Engineer: The binder covers a stretch of the target running from a nonpolar helical patch to strands and loops rich in acidic side chains. The target is a DUF2442 domain-containing protein from Bacteroidales, possibly just one domain of it.

Target sequence: MEMNIIKVWVDDEFVNIQDDKGQVWQERIADYPRLRYATKAQRDDFEYDNLGIHWEKLDEDLSFEGFVRNRPEQTNQLAQVFKRFPMINVSMLARHMGIPQSVFASYLCGLKKPSEKRKKEIEKALQELGDELSSVTLV

The starting design is a 75-residue minibinder with two helices and a tail: PSMMELVAEFQRLARDVENRAYHNFRQFKKANPKGSKAEYDAEYAKLAAEAEAEIRAIFKALFGGDPDDGADDEQ

Here is the predicted structure of the unmutated complex.
């Protein structure tokens, strides 16, 4: 893991971490029963190291890597595009491009980084779709 | 479910795997308070490798293929 966390704080809704590039990452307290049902004082009673946060008395641990996986749109430009345009059927776009479903999913999950060539192919496909949409008329 | 819904499910499950790996590493350090840096680094590498394998298995279960299947440049 290459992120350097410089600040950790808990508010009423989130556990927050800030990296040395100024990016803030969040985990929702309600997603973790041991935090959800804890008092404010118990939630504030944490320690952290270079890998994650732990609440010794609540027996809860959050990995910093886990924060990143929960927010793909902050680190994954392609995932951000399709989150903005939920009307686009991503599976059908991949099929149209001749890209296997699992390969396209691996890009969106952040397990594989598309090559520069592949990024240009995806960009071109999206731009062509936009051009076709802009020419639609209904009679 | 849509591909984007499966991606979100994958990310949630992968997060849980990462959290468990961190927990297990902390338990190892608590059980081995006099461990050397080399011993801690070896255990972390083991846990990270196990987490990666589990995350890839989750991916295969959700999407039906290995994330490294198919070359980027073949299309």
């Amino acid at each position: 893991m290459e992120m350097n966390i410089i600040k950790v704080w808990v508010d009423d809704e989130f556990v927050n971490i800030q990296d040395d590039k100024g990016q803030v990452w969040q985990e929702r307290i309600a997603d973790y029963p041991r935090l959800r049902y804890a008092t404010k004082a118990q939630r504030d009673d944490f320690e952290y190291d270079n890998l994650g946060i732990h609440w010794e008395k609540l027996d809860e641990d959050l990995s910093f890597e886990g924060f990143v996986r929960n927010r793909p749109e902050q680190t994954n430009q392609l995932a951000q595009v399709f989150k903005r345009f939920p009307m686009i059927n991503v599976s059908m776009l991949a099929r149209h491009m001749g890209i296997p479903q699992s390969v396209f999913a691996s890009y969106l999950c952040g397990l594989k980084k598309p090559s520069e060539k592949r990024k240009k192919e995806i960009e071109k496909a999206l731009q062509e779709l936009g051009d076709e949409l802009s020419s639609v008329t209904l009679v | 479910p849509s591909m984007m819904e499966l991606v979100a499910e994958f990310q949630r499950l992968a997060r849980d795997v990462e959290n468990r790996a961190y927990h297990n590493f902390r338990q190892f350090k608590k059980a081995n308070p006099k461990g050397s840096k080399a011993e801690y680094d070896a255990e972390y590498a083991k846990l990270a490798a196990e987490a990666e394998a589990e995350i890839r298995a989750i991916f295969k279960a959700l999407f039906g293929g290995d994330p490294d299947d198919g070359a980027d440049d073949e299309q």

Analyst: Every structure and outcome here is computed, with each effect resting on a prediction of the interface rather than a measurement. Each variant is compared with the baseline, the best design so far.

Engineer: Binder Q11, in the first helix, hydrogen-bonds to the backbone of target C109. Is predicted binding preserved, improved or reduced following Q11G?

Analyst: Improved, so Q11G enters the baseline. Glycine gives up that bond and only grazes target R69 and N70. The site may be cramped, letting the helix settle better without a side chain.

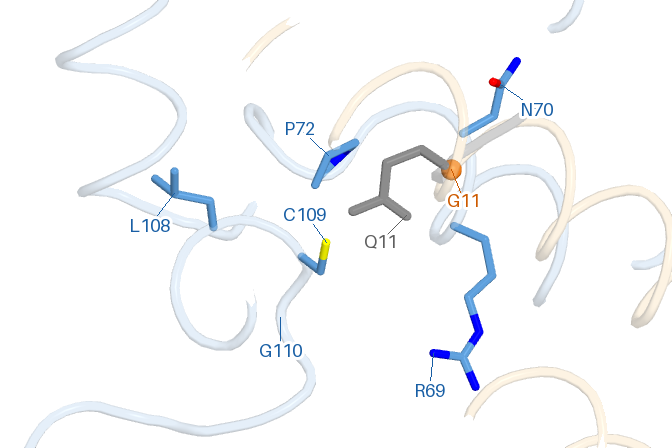
Q11G near target R69, N70 and C109, with the old side chain gray, the new residue orange and target residues blue. These views use one predicted model apiece and draw its polar contacts as dashes; the description keeps to bonds found in a majority of the models.

Engineer: Binder R15 pairs with target E27 and D31, N19 bonds to target Y32 and S63, and R26 pairs with target E56 and D61. Would R15E, N19T and R26H together make the binder better?

Analyst: Probably not; it looks worse. Both arginines' salt bridges vanish, E15 puts a negative charge beside target E27, and T19 hardly reaches the target. Losing positive charge against an acidic surface is a plausible cause, though no change is isolated.

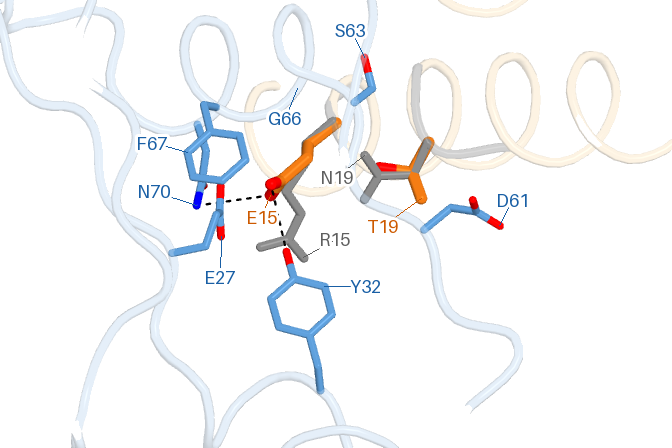
R15E and N19T near target E27, Y32 and S63.

Engineer: Binder M3 nestles among target V90, S91, Q101, F104, A105 and L108. Binder A14 touches target R69, and F59, in the second helix, covers the target patch from S102 to L111. M3L, A14V and F59W: keep or toss?

Analyst: Toss; predicted binding worsens. L3 retains only target L108, V14 still touches R69, and W59 loses S102. Branched leucine may lack methionine's reach, but the other changes could contribute.

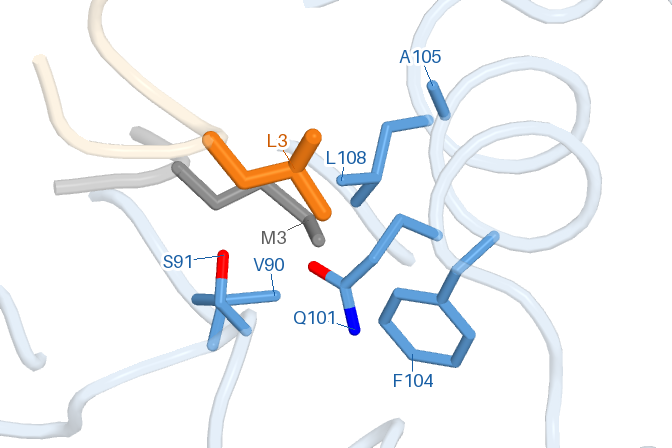
M3L near target V90, F104 and L108.

Engineer: Binder A48, in the second helix, has no stable target contact. Should the A48K variant bind worse than the baseline?

Analyst: No, it should bind about the same, so the baseline stands. The lysine merely brushes target E65, apparently too little to matter.

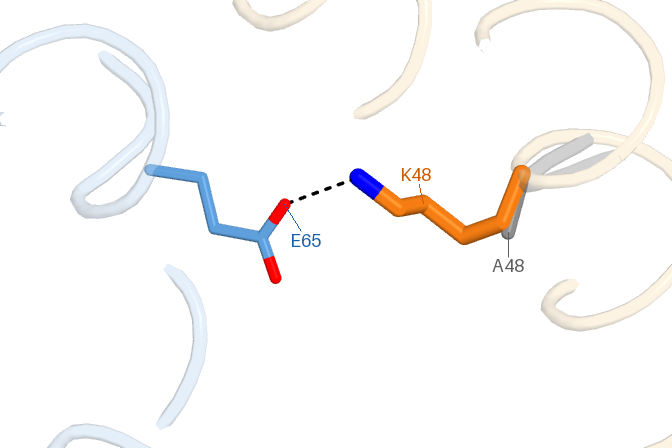
A48K near target E65.

Engineer: Binder V17, in the first helix, also lacks a stable target contact. Is V17A expected to bind more tightly or more loosely?

Analyst: More loosely. Alanine makes no lasting contact either, and the contacts don't explain the loss. Valine might help hold the binder's helices together.

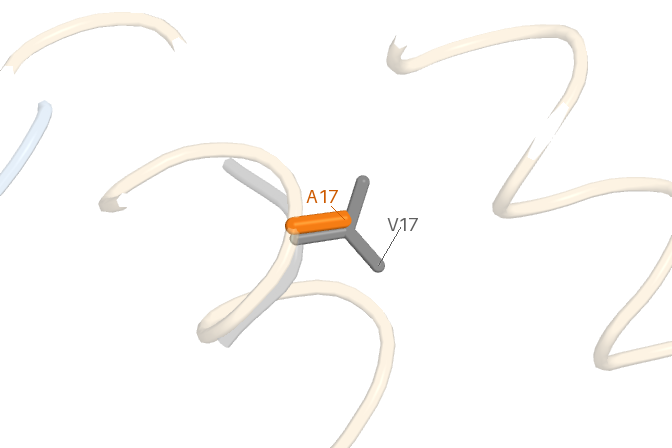
V17A, with no target residue close enough to draw.

Engineer: Binder A14 rests against target R69, while A49 and A61 in the second helix have no steady partner. Is predicted binding preserved, improved or reduced following A14T, A49K and A61E?

Analyst: Preserved, and none is carried forward. T14 only skims target R69, and K49 and E61 stay off the target, which probably explains why their charges are tolerated.

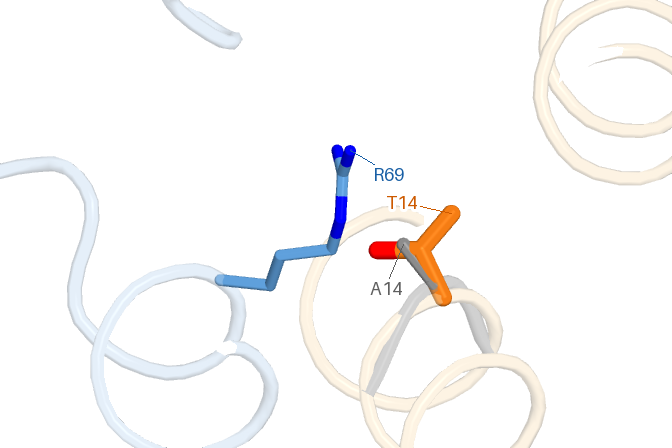
A14T near target R69.

Engineer: Binder N19 bonds to target Y32 and the S63 backbone, F59 lies on the helical patch, and D73 in the tail has no steady contact. Would N19D, F59Y and D73N make the binder better?

Analyst: Probably not; it looks unchanged. D19 keeps the bond to target S63 but loses Y32. Y59 preserves the ring's packing and adds bonds to the target backbone at S102 and S106, while N73 remains free. Gains and losses may cancel.

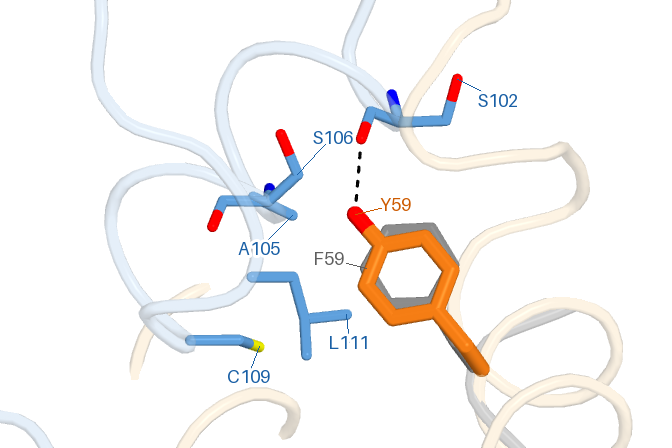
F59Y near target S102, S106 and L111.

Engineer: Besides N19 and F59 with those same contacts, binder H23 packs against and bonds to target D61. N19Y, H23N and F59S: keep or toss?

Analyst: Toss; predicted binding is far worse. S59 almost abandons the patch, and N23 keeps the bond without the packing. Y19 gains contacts, including target E27 and F67, but binder R15 loses its bonds to target D31 and Y32. The uncovered patch and crowding by tyrosine are both suspects.

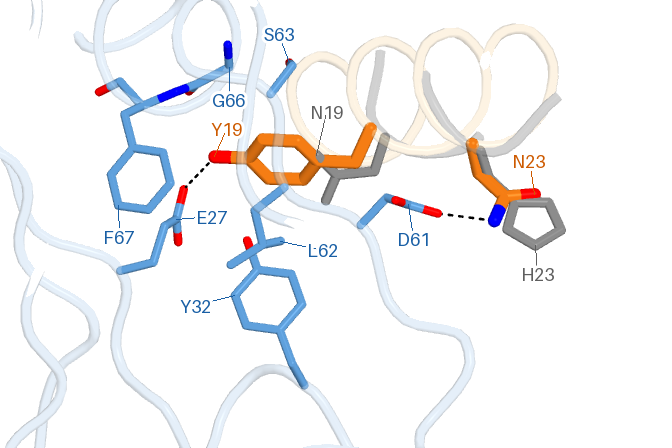
N19Y and H23N near target E27, Y32, D61 and F67.

Engineer: Binder R15 pairs with target E27 and D31 and bonds to Y32. Should R15K on its own bind worse than the baseline?

Analyst: No, about the same is predicted, and arginine stays. Lysine loses target D31 but retains E27, Y32 and the packing against G66 and N70. A long, positive side chain seems sufficient.

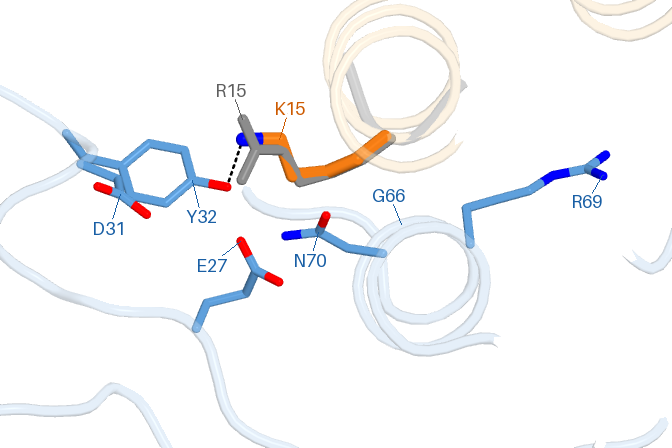
R15K near target E27, D31 and Y32.

Engineer: Binder P67, in the tail, leans on target L111. Is P67T expected to bind more tightly or more loosely?

Analyst: Neither; it should bind about as well. Threonine keeps target L111 and adds a backbone hydrogen bond with S106. Other tail contacts shift too, suggesting a flexible segment that trades one contact for another.

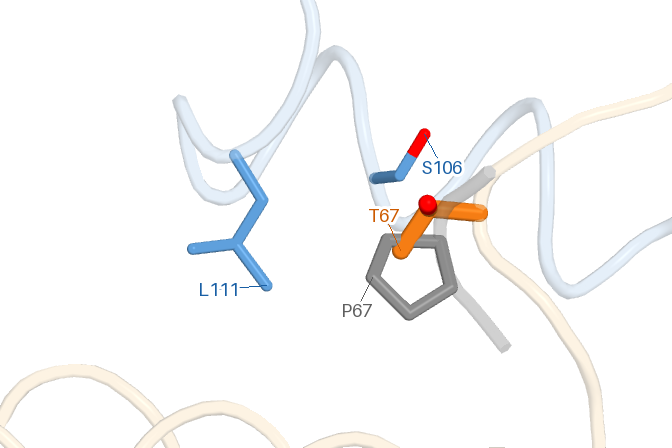
P67T near target S106 and L111.

Engineer: Binder M3 sits in its pocket around target V90 and F104, E18 pairs with target R69 but lies near E65, and Y44 touches target L51. Is predicted binding preserved, improved or reduced following M3I, E18R and Y44F?

Analyst: Reduced. I3 reaches only target V90 and L108. R18 swaps the charge problem, pairing with target E65 while facing R69, and F44 keeps L51. A poorly filled pocket again accompanies a loss, though the changes can't be separated.

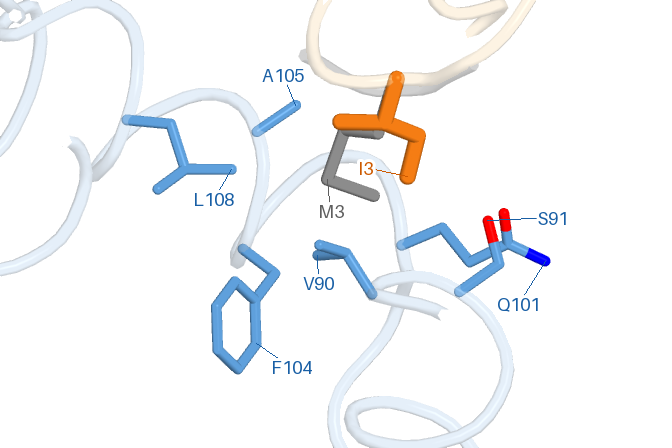
M3I near target V90, F104 and L108.

Engineer: Binder F63, in the second helix, lies against target S102, A105 and C109. Would F63Y make the binder better?

Analyst: Probably not; it looks unchanged. Tyrosine touches the same residues, and its hydroxyl finds no target partner. The ring likely does the work.

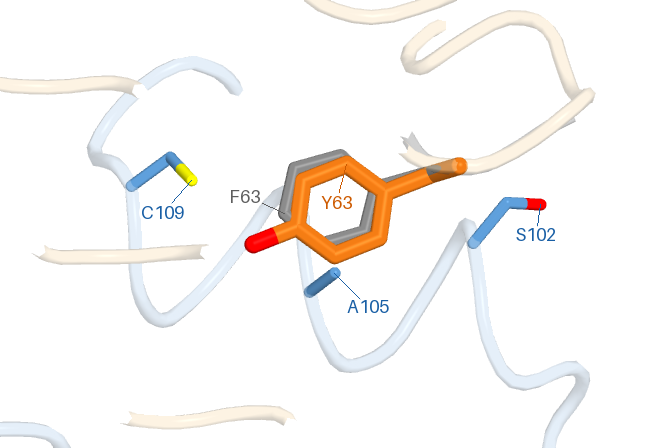
F63Y near target S102, A105 and C109.

Engineer: Binder F25, late in the first helix, contacts target L51. F25I: keep or toss?

Analyst: Either; predicted binding is unaffected, so the baseline keeps phenylalanine. Isoleucine scarcely reaches target L51, suggesting this contact is dispensable, perhaps because binder Y22 and Y44 also cover it.

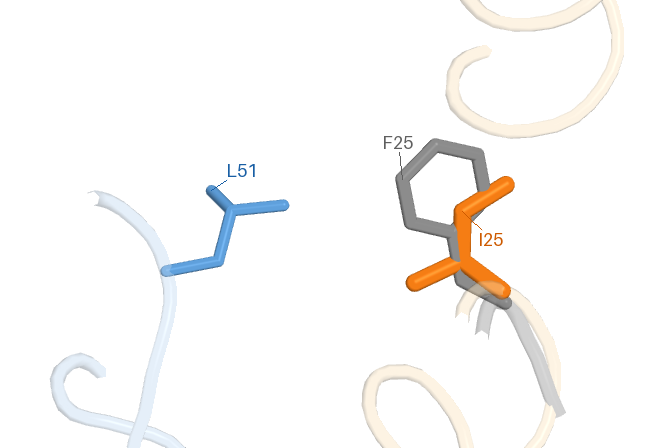
F25I near target L51.

Engineer: Binder E18 lies between target E65 and R69, A48 has no steady contact, and F59 covers the helical patch. Should the variant with E18L, A48K and F59H bind worse than the baseline?

Analyst: No, it should bind better, and all three join Q11G in the baseline. L18 packs against target E65, G66 and R69 without a charge conflict, and K48 now forms a salt bridge with E65. H59 keeps most of the packing and bonds to the backbone of target S106. A48K alone looked neutral, so removing the acid at 18 may let it help, but no single change can take the credit.

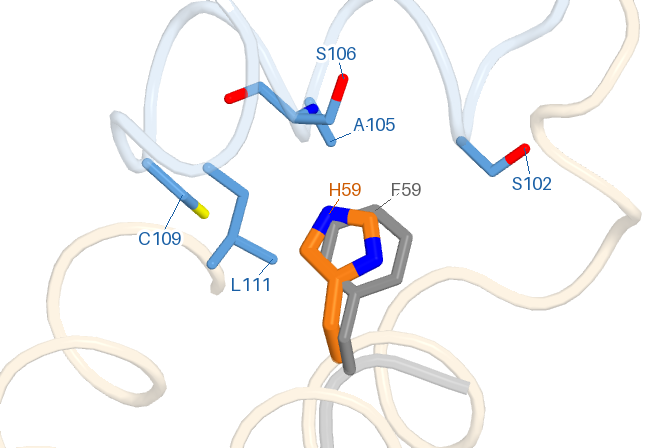
F59H near target S102, S106, C109 and L111.

Engineer: Binder H23 bonds to target D61. Is H23K expected to bind more tightly or more loosely than this baseline?

Analyst: Neither; about as well. Lysine forms salt bridges with target D59 and D61, but approaches positive R34, and binder R26 loses its pairing with target E56. These effects may offset each other.

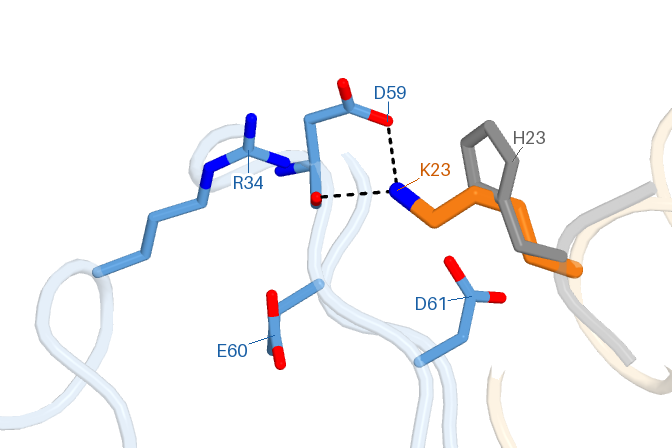
H23K near target R34, D59 and D61.

Engineer: Binder I55, in the second helix, only grazes target R69 and L111. Is predicted binding preserved, improved or reduced following I55M?

Analyst: Preserved, so isoleucine stays. Methionine touches them just as lightly, and likely adds little buried surface.

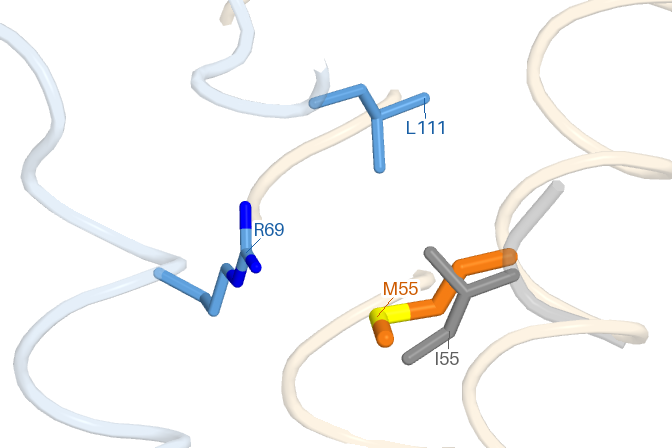
I55M near target R69 and L111.

Engineer: Binder A8 brushes target N70, R12 bonds to it through the backbone, and E52 pairs with target R69 while lying near E65. Would A8G, R12D and E52R make the binder better?

Analyst: Probably not; it looks worse. D12 keeps the backbone bond, but G8 and R52 have no stable contact. The lost salt bridge could matter, though it also disappears with I55M at no apparent cost. Glycine loosening the helix, or the added acid at 12, could also be responsible.

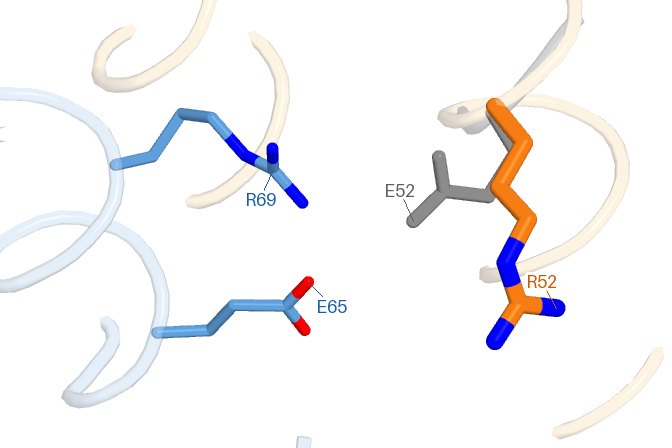
E52R near target E65 and R69.

Engineer: Binder G11 sits just within reach of target R69 and N70. G11F: keep or toss?

Analyst: Toss; predicted binding worsens. The ring gains contacts with target R69, P72 and C109, but binder R12 loses its backbone bond to target N70. Glycine now beats both glutamine and phenylalanine, consistent with bulk propping the helix away from the target.

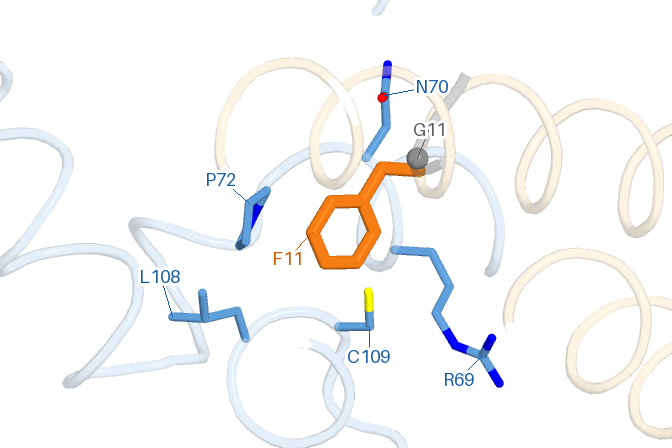
G11F near target R69, P72 and C109.

Engineer: Which design comes out best overall?

Analyst: The one carrying Q11G, E18L, A48K and F59H. It has a confidently modelled interface and is predicted to bind far better than the start.

Final sequence: PSMMELVAEFGRLARDVLNRAYHNFRQFKKANPKGSKAEYDAEYAKLKAEAEAEIRAIHKALFGGDPDDGADDEQ

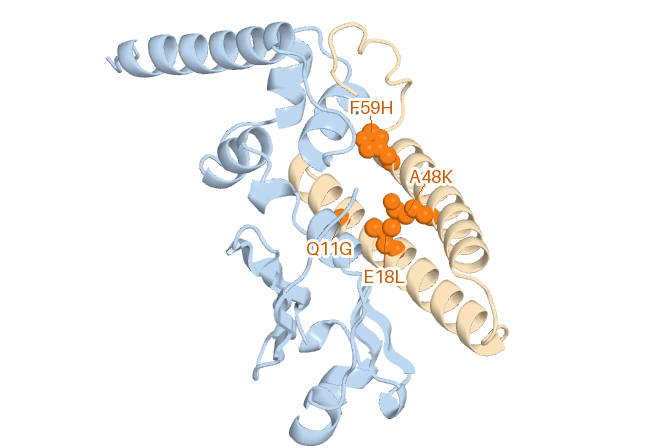
The final complex, with the target pale blue, the binder pale orange and side chains that differ from the start as orange spheres.

Engineer: What does this target want from a binder?

Analyst: On the helical patch, the predictions favor nonpolar packing from binder M3, M4, V7 and F10, with rings at 59 and 63. Histidine or tyrosine at 59 can also bond to the target backbone. They favor glycine at 11 and, as a set with H59, leucine at 18 and lysine at 48 beside target E65 and R69.

On the acidic side, they favor arginine or lysine at binder 15 and a modest polar residue at 19. Binder Y22 is extensively packed against the target strands, with R26, K29 and K30 supplying salt bridges, though none of these four is varied alone. Positions 25, 55 and 67 tolerate the changes tried.

The predictions argue against bulk at 11 and alanine at 17. Less certainly, because these changes come in groups, they also disfavor branched side chains at 3, an acid at 15, tyrosine at 19, and serine or tryptophan at 59.